The target is a STAS domain-containing protein from the Alteromonadaceae, possibly a single domain of a longer chain. Its site is mostly helical, with a greasy surface bordered by charged side chains. Every structure and binding effect here comes from computation, not measurement.

Target sequence: MSALRLESTATGEFCLCGDFTRDNLTQVEDSQAQFWQQDRLKLNLAEVSRADMAGLAWLIDLVSQARHKSVSLQLENVPETLLKLAKISDVQELLPLQ

The starting binder, an 81-residue miniprotein: MSRRRKRRRFLIRIIKIILPVLFGIDVDEELDELSDEELDILMDLMEVIMNNGEVFSKEDKRRAFKSVKVAFKAFKALEEN

The two are predicted to dock like this:
């Protein structure tokens, strides 16, 4: 488990661990199905080492999917690099931050 | 599906989010005409522009992305000759 992985830490709670970047995001894309099997989803980003614009776009897409599926999504410990990108892009209000 | 093909589908999907949501630019259907290398270059350019957003106005960002698309088409035409 080297570049990016998704770990279940409790029911409806997941951790993204590693490099949340363009080259690695497909490694967790197939695991997304697990997200939609509960009413509430918490995604913890504390173990994210790096993040880029593709990571930000992936999160925005995830928020849109959660809304469409009526799943309550909450993002925890979003890295400062993603917060800066979201602020510069004027989309920070789209992210369900804790 | 191959690793390369999955990555290509992913990049196209992400760019279709980035352009309208983050840059305010309408997405066209020509993304499917770009090579894998051109998709990566586009991602790199978008990231450079966003990381230097204090230097670029919103309108400058829009112009830059439209110019990049024109440059890709021109570059592709030159390679065919």
């Amino acid at each position: 488990m080297s570049a990016l992985r998704l770990e279940s830490t409790a029911t409806g709670e997941f951790c993204l661990c590693g490099d949340f970047t363009r080259d690695n995001l497909t490694q967790v894309e197939d695991s997304q199905a697990q997200f939609w099997q509960q009413d509430r989803l918490k995604l913890n980003l504390a173990e994210v080492s790096r993040a880029d614009m593709a990571g930000l776009a992936w999160l925005i897409d995830l928020v849109s999917q959660a809304r469409h599926k009526s799943v309550s999504l909450q993002l925890e410990n979003v890295p400062e690099t993603l917060l800066k990108l979201a602020k510069i892009s004027d989309v920070q209000e789209l992210l369900p931050l804790q | 599906m191959s690793r390369r093909r999955k990555r290509r589908r992913f990049l196209i999907r992400i760019i279709k989010i980035i352009l309208p949501v983050l840059f305010g630019i309408d997405v066209d259907e020509e993304l499917d005409e770009l090579s894998d290398e051109e998709l990566d270059i586009l991602m790199d350019l978008m990231e450079v522009i966003m990381n230097n957003g204090e230097v670029f106005s919103k309108e400058d960002k829009r112009r830059a992305f439209k110019s990049v698309k024109v440059a890709f088409k021109a570059f592709k035409a030159l390679e065919e000759n």

The binder's first helix lies along target Leu25, Ala57 and Trp58, and its second meets target Arg22 and Met53. Each step makes substitutions in the incumbent, the best binder so far, and is judged against it.

Is complex formation favoured or disfavoured by Phe10Leu + Asp44Glu? Disfavoured, the model predicts. In the first helix, Leu10 still touches target Leu25 and Thr26 but loses the ring's contact with Trp58. In the second, Glu44 keeps the salt bridge to target Arg22, while binder Asp40 loses its own. Either substitution could be responsible.

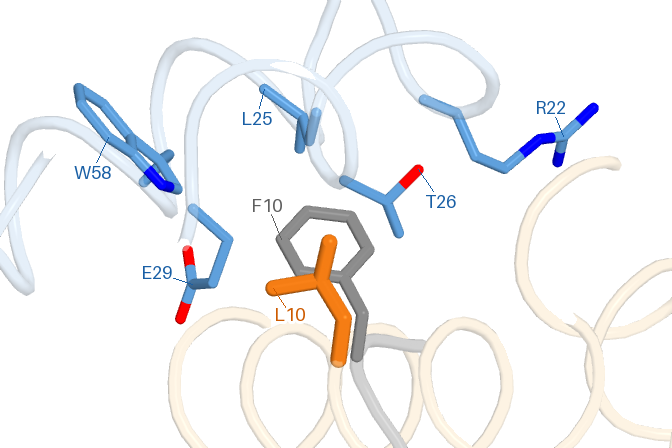
Phe10Leu near target Leu25, Thr26 and Trp58, with the old side chain gray, the new one orange and target residues blue. These views use one predicted model apiece and draw its polar contacts as dashes; a bond that most other predictions lack is treated as absent in the text.

How does Arg7Lys + Phe10Trp alter the interaction? The predicted interaction is greatly diminished, and no reliable placement emerges. Arg7 formed a salt bridge with target Asp23. Lysine keeps the charge with less hydrogen-bonding capacity, and tryptophan may be too bulky beside target Leu25 and Trp58.

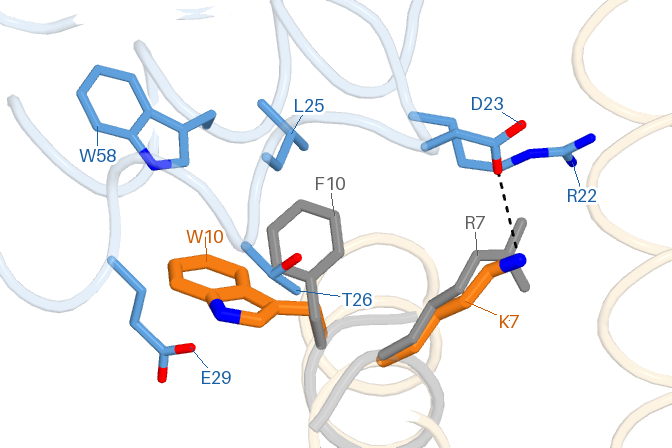
Phe10Trp and Arg7Lys beside target Arg22, Asp23, Leu25 and Trp58.

Would we regret ordering Ile14Phe + Asn51Ile? Probably; predicted binding is far worse, with the complex left uncertain. Ile14 nestled against target Ala54, Ala57 and Trp58, where a rigid ring may not fit. Asn51, in the second helix, only grazed target Leu85, which makes position 14 the likelier culprit.

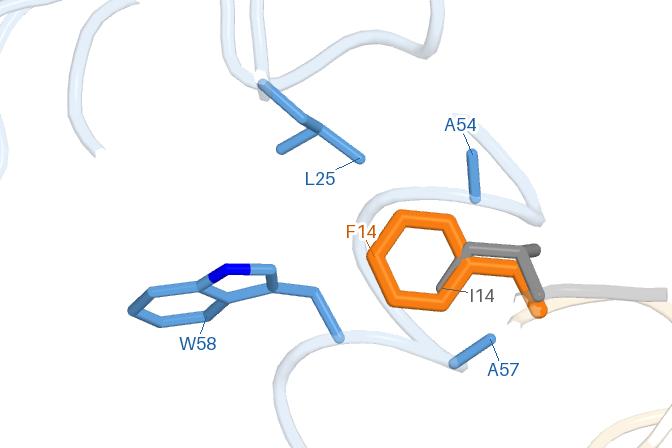
Ile14Phe among target Leu25, Ala54, Ala57 and Trp58.

Does Lys6Thr + Arg13Tyr + Asp44Asn favour the complex? It is strongly disfavoured in the prediction, which yields no trustworthy arrangement. Lys6 paired with target Asp30, Arg13 with target Glu29 and Asp61, and Asp44 with target Arg22. Neutral replacements cannot make those salt bridges.

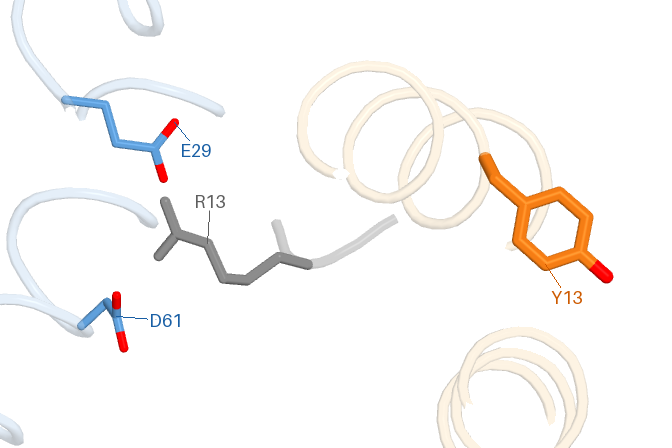
Arg13Tyr, overlaid on the earlier design's pose, near target Glu29 and Asp61.

What does Lys6Asp + Arg13Gln do to the interaction? It is sharply diminished in the model, and the binder's position is unresolved. Asp6 would face target Asp30 with a like charge, and Gln13 cannot balance target Glu29 and Asp61. This acidic edge seems to want positive partners.

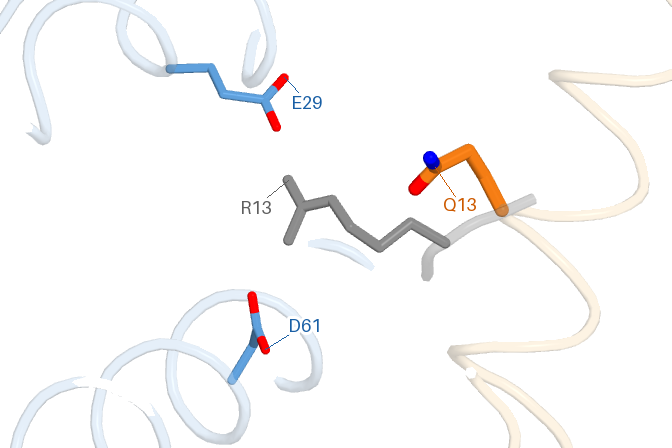
Arg13Gln, overlaid on the earlier design's pose, near target Glu29 and Asp61.

Is Leu22Val + Glu47Asp + Met50Ser an order we would regret? Not really; predicted binding is about unchanged, and the incumbent stays. Val22 keeps target Met53 and Ser89 but loses Leu56 and Val91, while Ser50 retains only target Met53. Asp47 gains a salt bridge to target Arg22 and a hydrogen bond to the Met53 backbone, perhaps offsetting the lost packing.

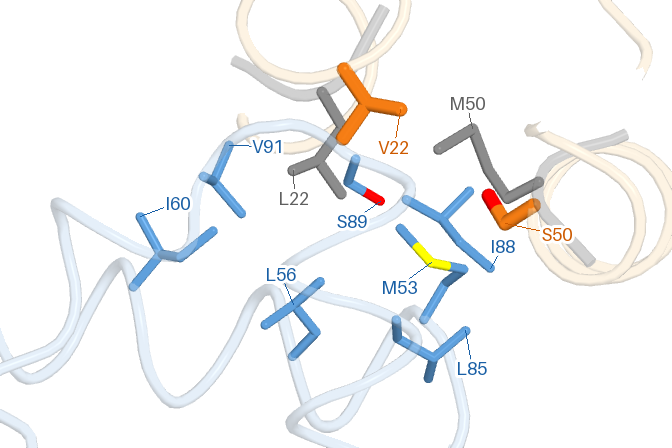
Leu22Val and Met50Ser near target Met53, Leu56, Ile88, Ser89 and Val91.

Is association favoured by Lys6Arg + Asp40Glu + Met46Ile? It is predicted to be disfavoured, with no dependable structure. Lys6 bridged to target Asp30, Asp40 held target Arg22 by charge and a backbone hydrogen bond, and Met46 touched target Met53. Charges are preserved, so altered reach or shape may be the trouble.

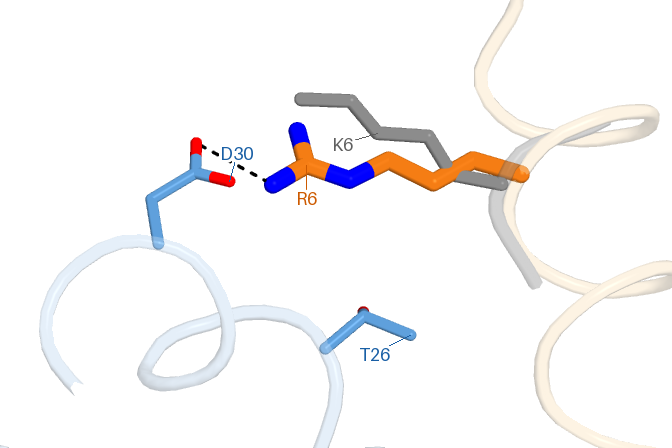
Lys6Arg near target Thr26 and Asp30.

How does the interaction respond to Phe10Met + Arg13Asn + Met46Trp? It is greatly diminished in the prediction, and the docking is uncertain. Methionine replaces the ring beside target Leu25, Asn13 gives up the charge facing target Glu29 and Asp61, and Trp46 may crowd target Met53. Every step removing Arg13 has fared badly, though none removes it alone.

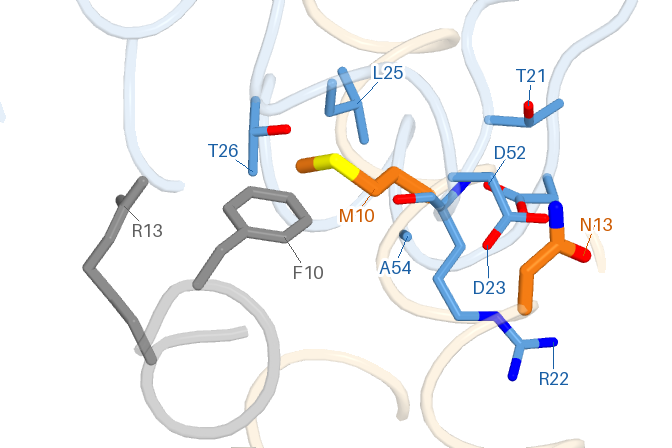
Phe10Met and Arg13Asn, overlaid on the earlier design's pose, with target Arg22, Asp23, Leu25 and Thr26.

Would ordering Phe10Thr + Asp40Ser be a mistake? Probably; binding is expected to worsen, and the model settles on no clear complex. Threonine brings a hydroxyl to the largely greasy patch at target Leu25 and Trp58, and serine removes a charge that paired with target Arg22. Either could cost.

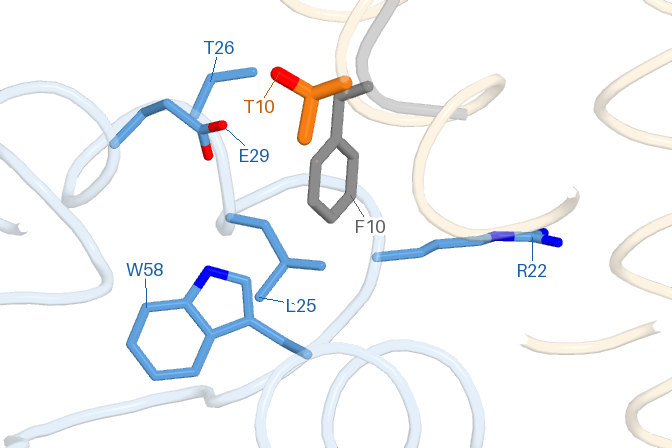
Phe10Thr near target Leu25, Thr26 and Trp58.

Is complex formation favoured or disfavoured by Phe10Val + Leu11His + Asn51Lys? Favoured, by prediction, and this becomes the incumbent. Val10 keeps target Leu25 and Thr26, trading Trp58 for Glu29. Where Leu11 merely leaned on target Arg22, His11 hydrogen-bonds to its backbone. Lys51 makes no lasting contact. The new hydrogen bond is a plausible source of the gain, but it is not isolated.

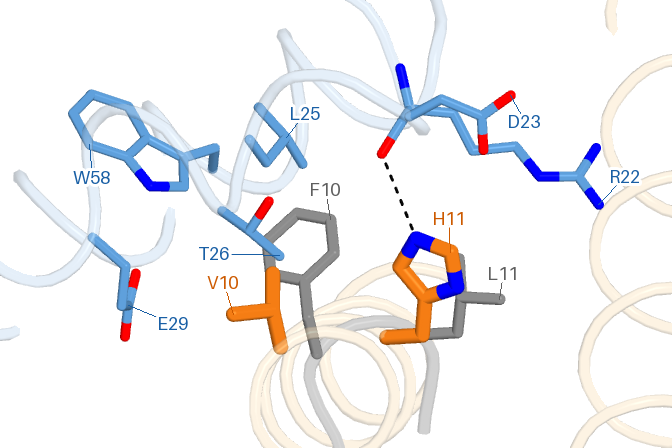
Phe10Val and Leu11His near target Arg22, Leu25, Thr26 and Glu29.

How does Ile18Val + Leu22Asn alter the interaction? It is expected to be greatly diminished, with no credible placement. Ile18 covered target Met53 and Ala57, and Leu22 reached target Leu56, Ser89 and Val91. Valine offers less surface, and burying asparagine's amide among mostly nonpolar neighbours is probably costly.

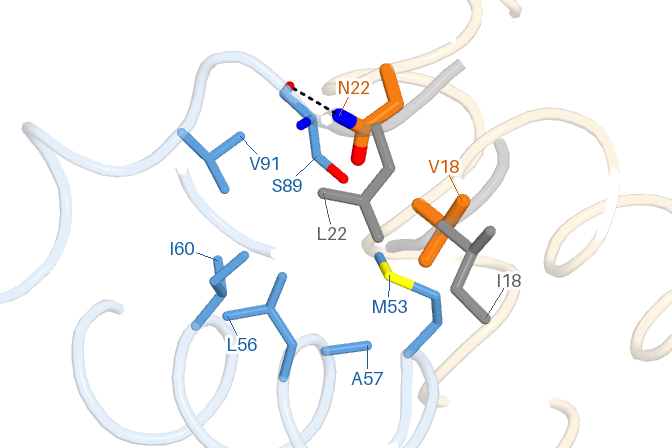
Leu22Asn and Ile18Val near target Met53, Leu56, Ala57 and Val91.

Would we regret Arg5Glu + Ile14Val + Leu22Val? No, predicted binding improves, and all three are carried forward. Position 5, in the first helix, has no steady contact before or after. Val14 keeps target Ala54 and Ala57 but releases Leu25 and Trp58, and Val22 retains only target Ser89. Binder Val21 shifts from target Ile60 to Val91 and Leu94. Smaller side chains may let the helix settle differently, though the contacts do not clearly explain the gain.

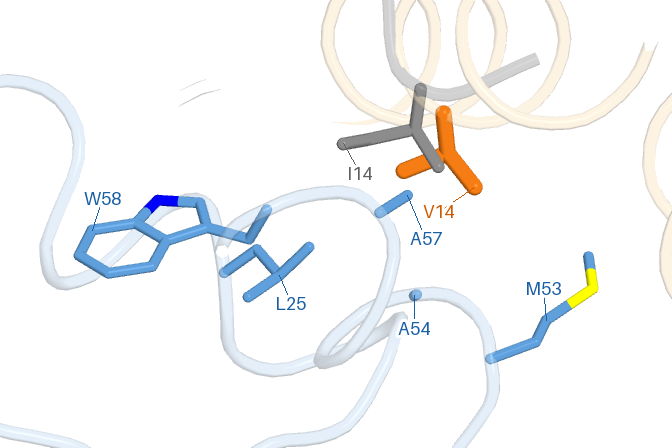
Ile14Val near target Leu25, Ala54, Ala57 and Trp58.

Does Lys6Arg + Met43Leu + Met50Ala favour association? It is disfavoured in the model. Arg6 keeps the bridge to target Asp30 but loses Thr26. In the second helix, Leu43 loses target Met53, Ala50 loses target Leu85, and Glu47 drops a salt bridge it has acquired to target Arg22. That helix's grip appears to loosen.

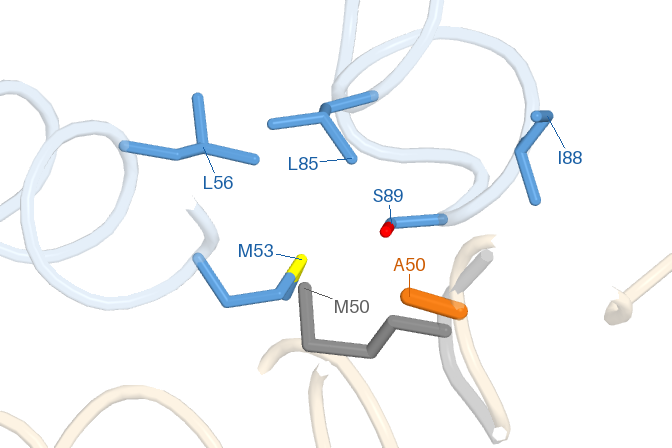
Met50Ala near target Met53, Leu85 and Ile88.

What becomes of the interaction with Asp44Gln + Glu47Trp? It is predicted to be severely diminished, leaving the complex ill-defined. Both acids paired with target Arg22. Removing Glu47 should relieve repulsion from target Asp52, but losing the bridges and adding bulk beside target Met53 probably outweighs that.

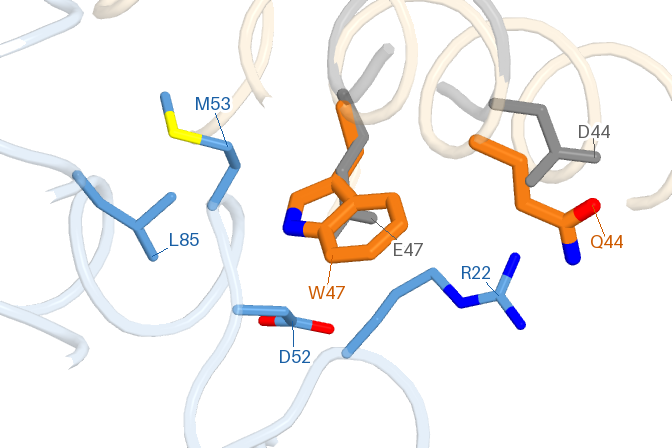
Glu47Trp and Asp44Gln near target Arg22, Asp52 and Met53.

Is Val10Met + Ile17Val an order to regret? No, it improves computed binding and becomes the incumbent. Met10 touches the same target Leu25, Thr26 and Glu29, and Val17 the same target Ala57, Ile60 and Asp61, while binder Lys6 loses its salt bridge. These contacts do not explain the gain. They sit alongside a useful lesson, though: Met10 also appeared with Arg13Asn + Met46Trp, so a failed combination need not condemn each member.

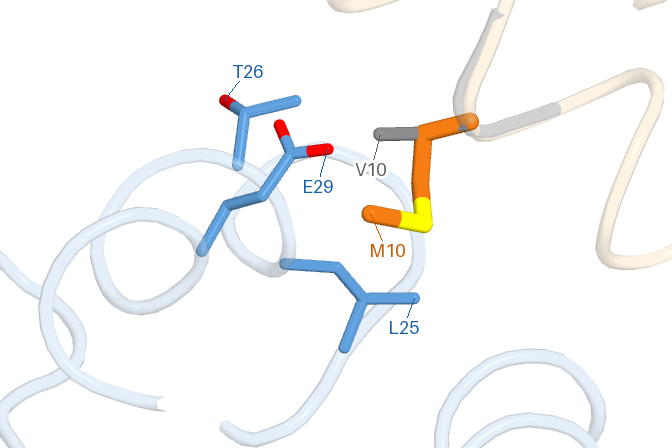
Val10Met near target Leu25, Thr26 and Glu29.

Is the complex favoured or disfavoured by Met50Ala + Val55Ala? Disfavoured, according to the prediction. Ala50 again loses target Leu85, and binder Met43 and Met46 slip off target Met53. Position 55, also in the second helix, has no steady contact either way. Methionine's reach probably helps at 50, although serine was tolerated there alongside Leu22Val + Glu47Asp.

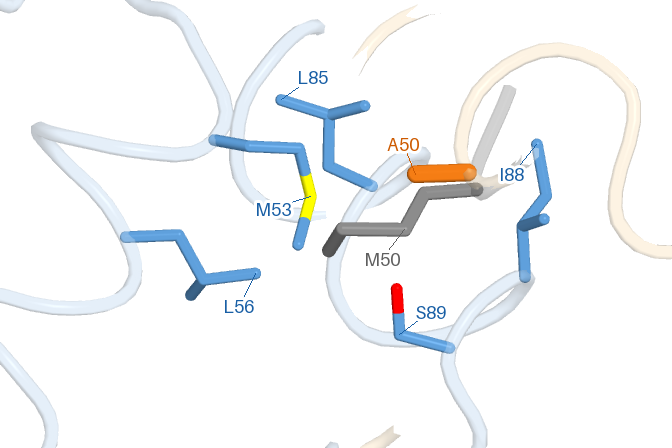
Met50Ala beside target Met53, Leu56 and Leu85.

How does Arg7Asn + Val14Ile alter the interaction? The predicted interaction is essentially unaltered, so the incumbent stays. Asn7 exchanges the salt bridge with target Asp23 for a hydrogen bond to target Thr26. Ile14 adds target Leu25, Met53 and Trp58. Touching more of the target does not necessarily make a better design.

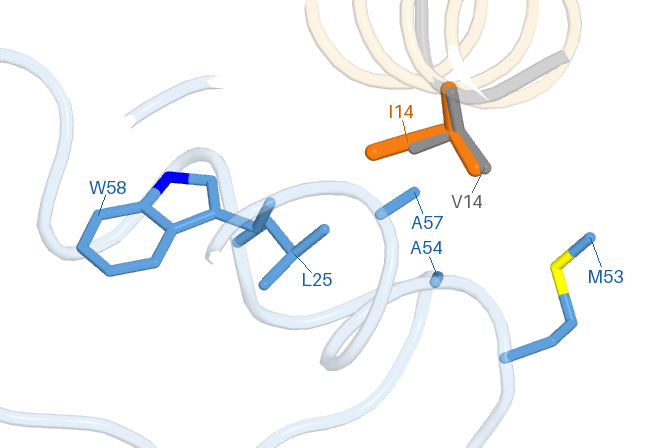
Val14Ile among target Leu25, Met53, Ala54, Ala57 and Trp58.

The best design overall carries Arg5Glu + Phe10Met + Leu11His + Ile14Val + Ile17Val + Leu22Val + Asn51Lys. It is predicted to bind far better than the start, through a confidently modelled interface.

Its sequence: MSRREKRRRMHIRVIKVILPVVFGIDVDEELDELSDEELDILMDLMEVIMKNGEVFSKEDKRRAFKSVKVAFKAFKALEEN

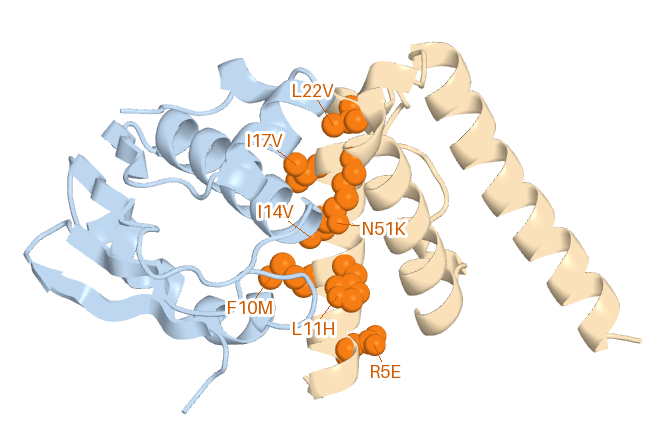
The whole final complex, with the target pale blue, the binder pale orange and side chains that differ from the start as orange spheres.

So what does this target want? Along the binder's first helix, the predictions favour moderate nonpolar side chains: methionine or valine at 10 against target Leu25, valine or isoleucine at 14 over target Ala54 and Ala57, and aliphatic residues at 17, 18, 21 and 22. They favour His11 for the backbone of target Arg22, and Arg13 for target Asp61. In the second helix, they favour acids at 44 and 47 facing target Arg22, with methionines at 43, 46 and 50 around target Met53.

The predictions discourage added aromatic bulk at 10, 14, 46 or 47, asparagine at 22, alanine at 50, and neutral replacements at 13 or 44. Because every substitution came in company, these preferences remain inferences.